The starting design is a 70-residue minibinder that lays its third helix across a bacterial thioredoxin-dependent peroxiredoxin.

Target sequence: MLNIGDTAPDFELLTDTGEPLKLSDLRGRRVILFFYPRADTPGCTKQACGFRDRFPRIETANAAVIGLSPDAPKDLAKWKAKESLPYTLVSDPDHQVAEAYGAWGEKQSYGKTYTGILRGHAVIGPDGTLEDLRTRISPDESVELAVAFLEGK

Starting binder sequence: GPPPSPSERAEELLEIIEDLMEKYPDNEEIQAMLQEAQELAENMKKKKANKQQEIELYDFVDDVYALARQ

Backbone model:
Amino acid sequence: MLNIGDTAPDFELLTDTGEPLKLSDLRGRRVILFFYPRADTPGCTKQACGFRDRFPRIETANAAVIGLSPDAPKDLAKWKAKESLPYTLVSDPDHQVAEAYGAWGEKQSYGKTYTGILRGHAVIGPDGTLEDLRTRISPDESVELAVAFLEGK
Amino acid sequence: GPPPSPSERAEELLEIIEDLMEKYPDNEEIQAMLQEAQELAENMKKKKANKQQEIELYDFVDDVYALARQ
């Protein structure tokens, strides 16, 4: 079970450019890692654009933003360009990283139950320590809570 | 700025749903799903928003959009 204060699960995933990104290479900077079910859908776009619109505040806090979903790198690149996202998106096609963060599980959609990405985010400190973890939250809540947590540091 | 209120969030969802209904006017199955989503969003606007219902509605709208664009 992953707890606040643990070392955040490391990963190496392909980015929207097709290049690898290793989380542990970002030591020295705080990271907002946000989880979303599927690129280029309205709810996910609201979350991603919320982080985009607050990006100057995030940069002032010397933090990075990484968006994580099962989408393929080419689809991430298209979405990033379409929405002018100023940060990196990473591809987790087998949901292993999302699962390590507890962002994979049972969801409900009026009348149906299925398994998928649990929208939310983690905040990872400059030393790689998990500082915050929120799952099963709305797009606006994720942006609000992540940025507020960051600015409280 | 400040986070949107429950009423503002319901209105934003309604705008999304209405835009999608306009985009896929000839797809009968998608229209039916969007009409259901619209009714749920209108109920959120009339009643105090339940956070769980909002979360599920965003997921539903995302799923309908993903289906419609295939």
């Amino acid at each position: 079970m992953l707890n606040i204060g643990d070392t955040a699960p490391d990963f190496e995933l392909l980015t929207d450019t097709g290049e690898p990104l290793k989380l542990s290479d970002l030591r020295g900077r705080r990271v907002i890692l946000f989880f979303y079910p599927r690129a280029d859908t309205p709810g996910c776009t609201k979350q991603a654009c919320g982080f985009r619109d607050r990006f100057p505040r995030i940069e002032t806090a010397n933090a990075a933003v990484i968006g994580l979903s099962p989408d393929a790198p080419k689809d991430l690149a298209k979405w990033k360009a379409k929405e002018s996202l100023p940060y990196t998106l990473v591809s987790d096609p087998d949901h292993q990283v999302a699962e390590a963060y507890g962002a994979w599980g049972e969801k409900q959609s009026y009348g149906k139950t299925y398994t998928g990405i649990l929208r939310g985010h983690a905040v990872i400190g400059p030393d790689g320590t998990l500082e915050d973890l929120r799952t099963r939250i709305s797009p606006d809540e994720s942006v609000e809570l992540a940025v507020a947590f960051l600015e409280g540091k | 700025g400040p986070p949107p209120s429950p009423s503002e969030r319901a209105e934003e969802l309604l705008e999304i749903i209405e835009d999608l209904m306009e985009k896929y006017p000839d797809n009968e199955e998608i229209q039916a799903m969007l009409q259901e989503a619209q009714e749920l969003a209108e109920n959120m606007k009339k009643k105090k928003a339940n956070k769980q219902q909002e979360i599920e509605l965003y997921d539903f709208v995302d799923d309908v959009y993903a289906l419609a664009r295939q």

Helix 3 runs from the target's Ile137 to Glu141 stretch, past target Lys107 and Arg119, to the target's Arg38 to Gly43 segment. Helix 1 reaches target Pro42, Lys46 and Asp140, and helix 2 touches target Tyr110. All structures and outcomes here are computed rather than measured, with each change judged from a predicted interface. Each step is compared with the reference, the best design so far, and its changes are carried forward only if it becomes the new reference.

Problem: How does p.Glu12Arg in binder helix 1 compare with the start?

Solution: It is predicted to bind worse. Glu12 forms a salt bridge with target Lys46 while sitting near the like-charged Asp140. Arginine reverses this, pairing with Asp140 and facing Lys46, which suggests that the Lys46 pairing is the more useful one here.

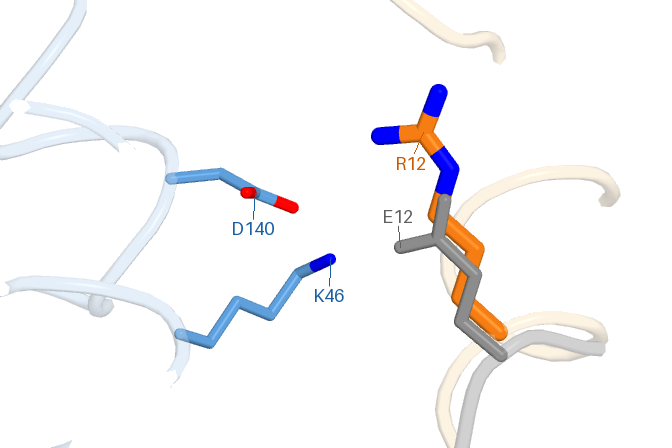
Binder change p.Glu12Arg, with the old side chain gray, the new one orange, and target Lys46 and Asp140 blue. These views use one predicted model apiece and draw its polar contacts as dashes; the text follows the consensus of the predictions, so the two can differ.

Problem: What follows from p.Gln53Ile/p.Leu57Trp/p.Tyr58Met/p.Asp62Glu, all in helix 3?

Solution: Predicted affinity falls sharply. In the reference, Gln53 and Leu57 only graze target Tyr110, but Tyr58 rests on target Gly43, Lys46 and Pro139, and Asp62 bonds to target Arg119 and the Gly43 backbone. The variant cannot be placed reliably, so disruption at 58 or 62 is only a plausible cause.

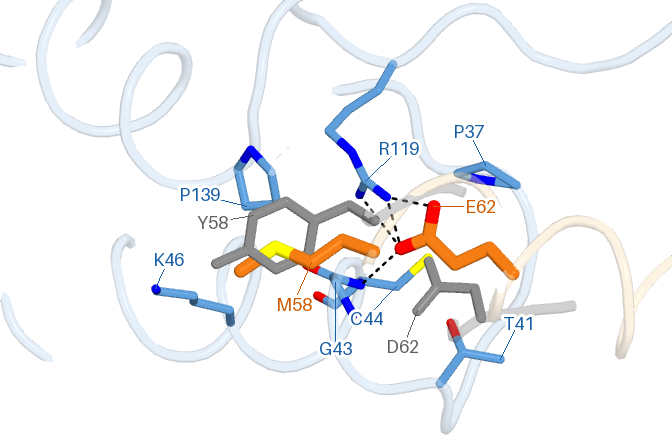
Changes p.Asp62Glu/p.Tyr58Met near target Gly43, Lys46 and Arg119.

Problem: What does p.Ile55Val do in helix 3?

Solution: It is expected to enhance affinity and becomes the reference. Valine keeps isoleucine's contacts with target Ile137 and Ser138 and adds Arg136, so a smaller branched hydrophobic group may settle better against this loop. Elsewhere, binder Glu36 replaces Glu56 against target Tyr110.

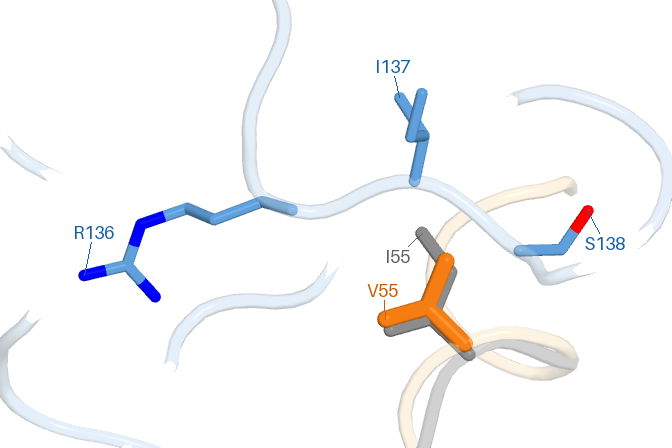
Change p.Ile55Val beside target Arg136, Ile137 and Ser138.

Problem: How does p.Pro3Leu/p.Gln31Met, in the opening loop and helix 2, fare?

Solution: Predicted affinity is essentially unchanged, so the reference stays. Leu3 lies against target Asp140 and Glu144, where proline only brushed Glu144, but the added contact brings no clear benefit. Neither residue at 31 engages the target consistently.

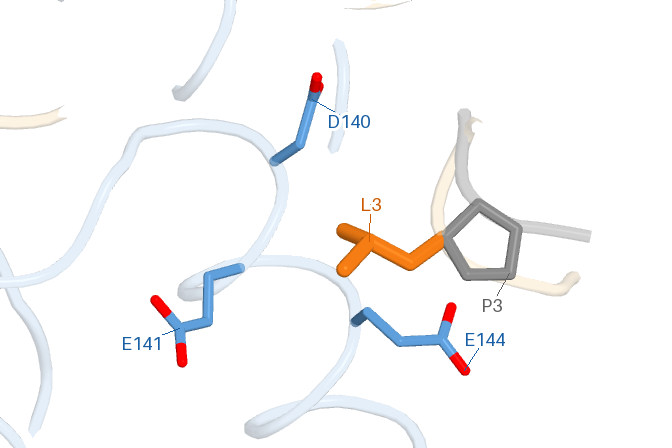
Change p.Pro3Leu near target Asp140, Glu141 and Glu144.

Problem: What is the effect of p.Arg69Met at the end of helix 3?

Solution: The variant scores below the reference. Although close to the positive target Arg38, Arg69 forms a salt bridge with target Asp40 and hydrogen bonds to the backbone of Ala39 and Asp40. Methionine makes no lasting contact, and losing those polar bonds probably explains the decline.

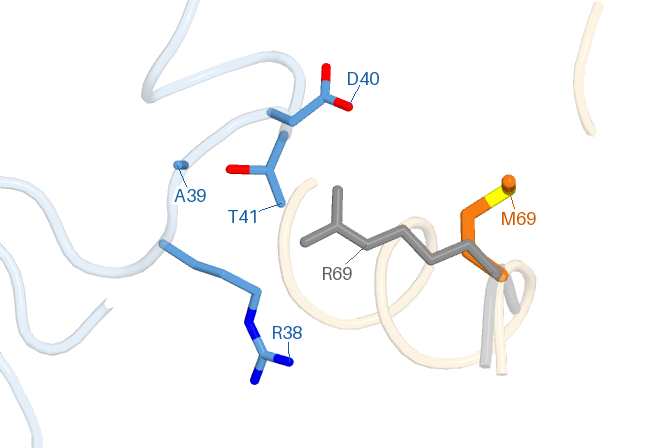
Change p.Arg69Met beside target Arg38, Ala39 and Asp40.

Problem: How does p.Asp62Gln/p.Tyr65Phe/p.Arg69Phe/p.Gln70Arg, toward the binder's C terminus, compare?

Solution: It is predicted to bind far worse. The step removes the charges that pair Asp62 with target Arg119 and Arg69 with target Asp40. It also strips the hydroxyl from Tyr65, which covers target Asp40 to Pro42, and makes position 70, near target Arg38, positive. No dependable pose emerges, and these effects cannot be separated.

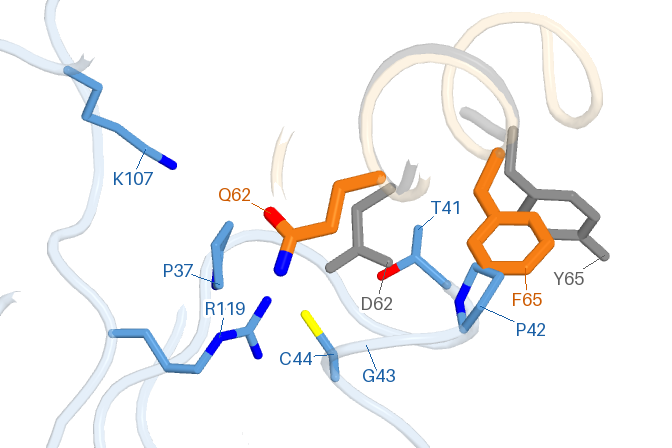
Changes p.Asp62Gln/p.Tyr65Phe laid onto the earlier pose, with target Thr41, Pro42 and Arg119.

Problem: What happens with p.Pro3Tyr/p.Arg9Lys/p.Glu12Leu/p.Glu56Leu, spanning the opening loop and helices 1 and 3?

Solution: It underperforms in silico. Tyr3 meets target Glu144 and Lys9 pairs with target Asp140, where both predecessors made only glancing contact. However, Leu12 gives up the bridge to target Lys46, and Leu56 loosens contact with target Gln108. The lost bridge is a reasonable suspect, given the p.Glu12Arg result.

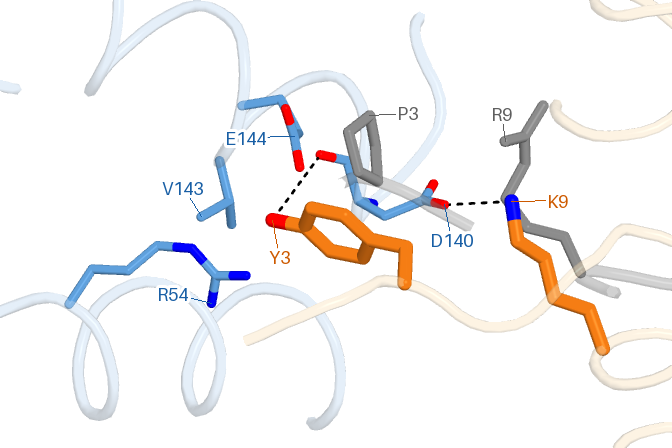
Changes p.Pro3Tyr/p.Arg9Lys near target Asp140 and Glu144.

Problem: What does p.Asp62Arg/p.Arg69Ile do in helix 3?

Solution: It is expected to reduce affinity greatly. Asp62 accepts hydrogen bonds from the backbone of target Gly43 and Cys44 and pairs with Arg119, a setting that seems ill suited to a long positive side chain. Isoleucine also cannot reproduce the polar bonds of Arg69. The variant's placement is uncertain, and either change could contribute.

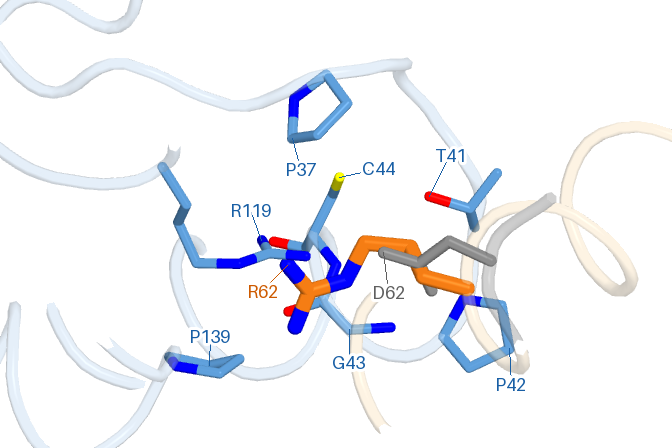
Change p.Asp62Arg laid onto the earlier pose, with target Gly43, Cys44 and Arg119.

Problem: How does p.Val55Asn in helix 3 fare?

Solution: Predicted affinity falls steeply. Of valine's partners, target Arg136, Ile137 and Ser138, asparagine keeps only Ser138. The binder shifts, and its Glu12 loses the bridge to target Lys46. A polar amide appears to be a poor substitute for hydrophobic packing here.

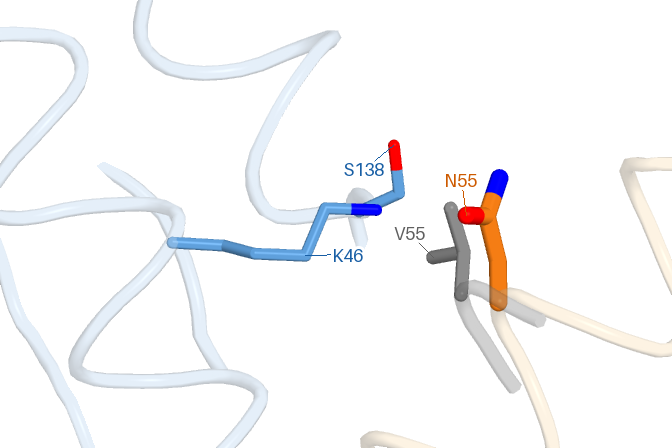
Change p.Val55Asn with target Lys46 and Ser138, the old binder laid onto the new pose.

Problem: What follows from p.Pro3Leu/p.Ala32Glu/p.Gln52Arg/p.Glu56Ile, in the opening loop and helices 2 and 3?

Solution: This variant outperforms the reference in silico and replaces it. Leu3 sits more fully against target Glu144, Ile56 eases away from target Gln108, and positions 32 and 52 remain without stable target partners. Elsewhere, binder Arg9 gains a bridge to target Asp140, and binder Phe60 meets target Ser109. No single change can be credited, and Leu3 was also part of a neutral step.

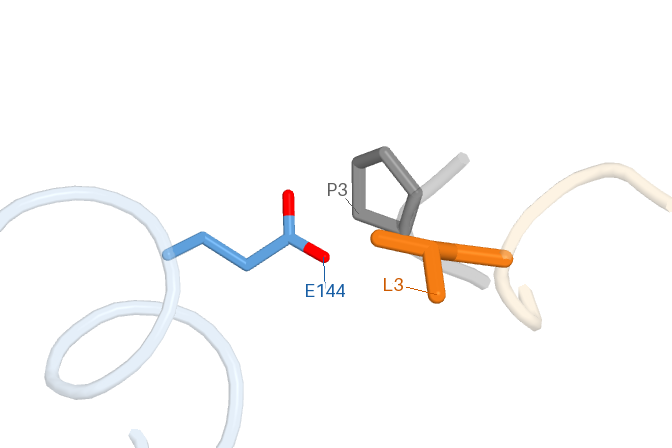
Change p.Pro3Leu beside target Glu144.

Problem: How does p.Glu39Lys/p.Tyr58Arg/p.Asp63Asn/p.Tyr65Leu, in helices 2 and 3, compare?

Solution: It scores far below the reference. Binder Glu39 has no regular target partner, but the step removes the Tyr58 ring from target Gly43, Lys46 and Pro139, and the Tyr65 ring from target Thr41 and Pro42. It also neutralizes Asp63, which bonds to target Lys107 and Tyr114. Any of these losses could matter, and the new contacts cannot be modelled with confidence.

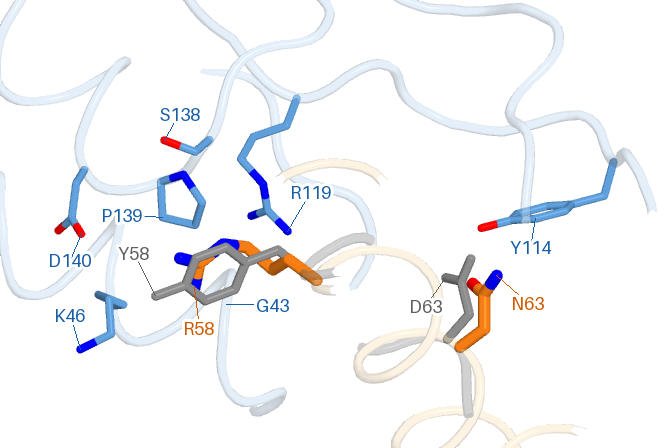
Changes p.Tyr58Arg/p.Asp63Asn laid onto the earlier pose, with target Lys46, Tyr114 and Pro139.

Problem: What is the effect of p.Asp59Glu in the middle of helix 3?

Solution: The variant is predicted to bind much worse. Glutamate still touches target Lys107 but loses aspartate's salt bridge with target Arg119. Since the charge is the same, the extra methylene probably puts the carboxylate out of position.

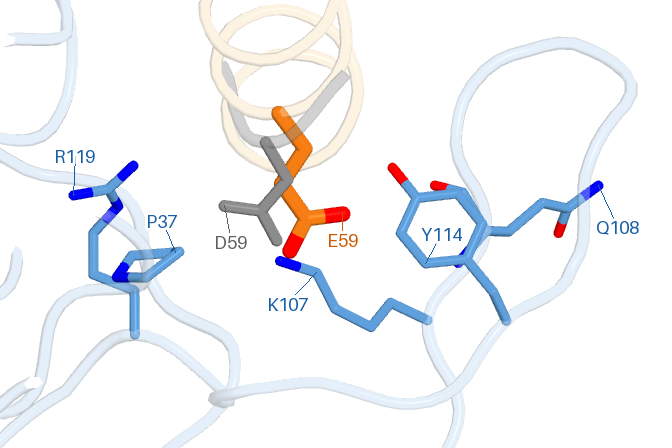
Change p.Asp59Glu near target Lys107, Tyr114 and Arg119.

Problem: What happens with p.Arg9Ser/p.Phe60Met, in helices 1 and 3?

Solution: Predicted affinity rises, making this the reference. Ser9 gives up a bridge to target Asp140 but removes a positive charge beside target Lys46. Where Phe60 touched target Ser109, Met60 lies against target Tyr110 and hydrogen bonds to it through the backbone. Either change may help, even though binder Asp59 loses its bridge to target Arg119 and pairs with Lys107 instead.

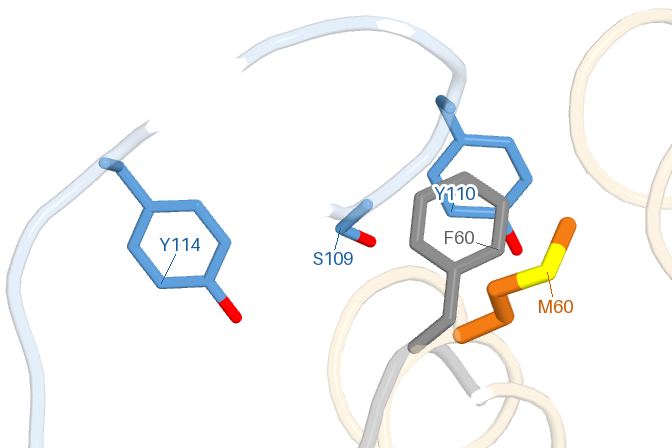
Change p.Phe60Met beside target Ser109, Tyr110 and Tyr114.

Problem: How does p.Met33Ile/p.Val55Tyr/p.Val64Ala/p.Arg69Val, in helices 2 and 3, fare?

Solution: It underperforms badly in silico. Ile33 keeps the contact with target Tyr110, and Tyr55 those with target Arg136 and Ile137, while Ala64 loses a faint touch on Tyr110. Val69 forfeits the bonds to target Ala39 and Asp40, a likely cost given p.Arg69Met. Tyrosine's bulk may add to it, though the contacts do not show that.

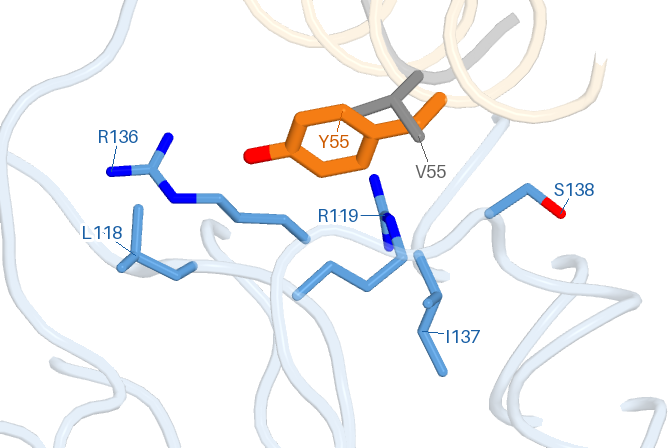
Change p.Val55Tyr near target Arg136, Ile137 and Ser138.

Problem: What follows from p.Leu3Phe/p.Glu12Arg/p.Lys51Thr/p.Tyr58Phe, in the opening loop and helices 1 and 3?

Solution: The step is expected to reduce affinity markedly. Both phenylalanines preserve the earlier packing, with Phe3 adding target Glu144 and Phe58 adding target Lys46. However, Arg12 faces Lys46 with a like charge instead of pairing with it, and Thr51 touches target Glu141 without lysine's salt bridge. The lost charge pairs are plausible causes, although the Tyr58 hydroxyl may also matter.

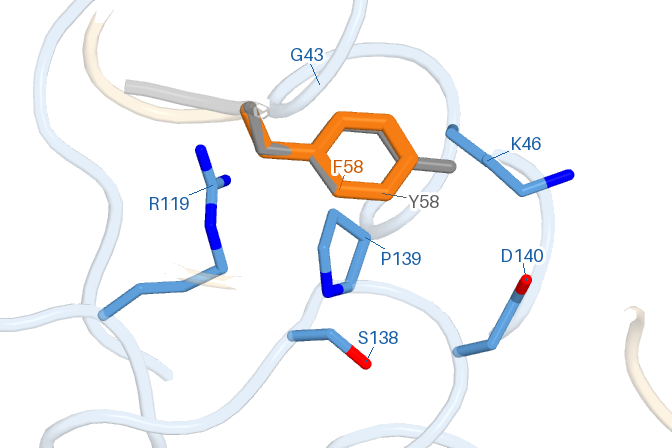
Change p.Tyr58Phe beside target Gly43, Lys46, Ser138 and Pro139.

Problem: What does p.Glu36Met/p.Asp59Asn do in helices 2 and 3?

Solution: It scores far below the reference. Position 36 moves from target Tyr110 to Ser109, Lys112 and Tyr114, while Asn59 trades the bridge with target Lys107 for hydrogen bonds to Arg119 and the Ile137 backbone. The binder shifts, and its opening loop leaves target Asp140 and Glu141. As with p.Asp59Glu, the missing salt bridge may be responsible, but it is not isolated here.

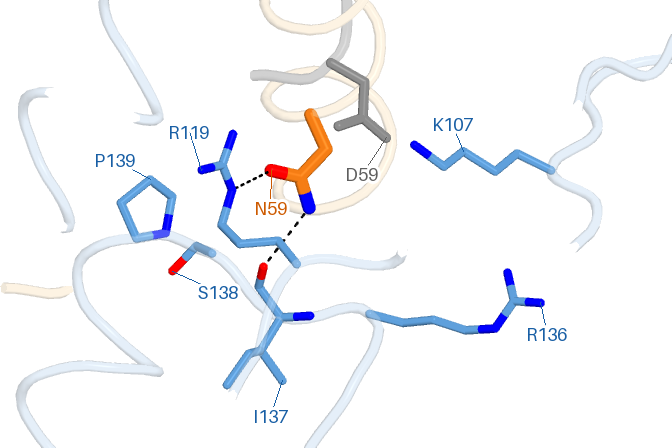
Change p.Asp59Asn near target Lys107, Arg119 and Ile137.

The best design overall carries p.Pro3Leu/p.Arg9Ser/p.Ala32Glu/p.Gln52Arg/p.Ile55Val/p.Glu56Ile/p.Phe60Met. Its interface is modelled with confidence, and it is predicted to bind far better than the start.

Final binder sequence: GPLPSPSESAEELLEIIEDLMEKYPDNEEIQEMLQEAQELAENMKKKKANKRQEVILYDMVDDVYALARQ

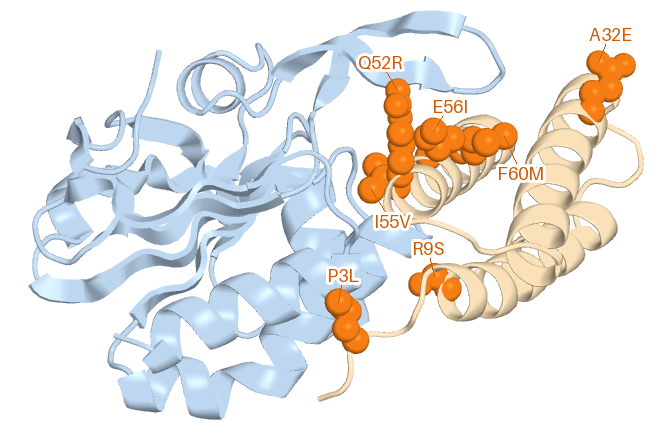
The whole final complex, with the target pale blue, the binder pale orange, and side chains that differ from the start as orange spheres.

Against this target, the predictions favor an interface carried by binder helix 3. Single changes give the clearest guidance: a small hydrophobic valine at 55 against target Arg136 and Ile137, a short acidic aspartate at 59 near target Lys107 and Arg119, and arginine at 69 for target Ala39 and Asp40, supported from helix 1 by glutamate at 12 facing target Lys46.

Combined changes suggest, less firmly, keeping binder Asp62 for target Arg119 and the Gly43 backbone, Asp63 for target Tyr114, Lys51 for target Glu141, and tyrosines at 58 and 65 over target Pro139 and Pro42, respectively. Serine at 9 and methionine at 60 are favored as a pair. The predictions argue against asparagine at 55, a longer acid at 59, a positive charge at 12 and a hydrophobic residue at 69, and every step that replaces Asp62 is expected to weaken binding greatly.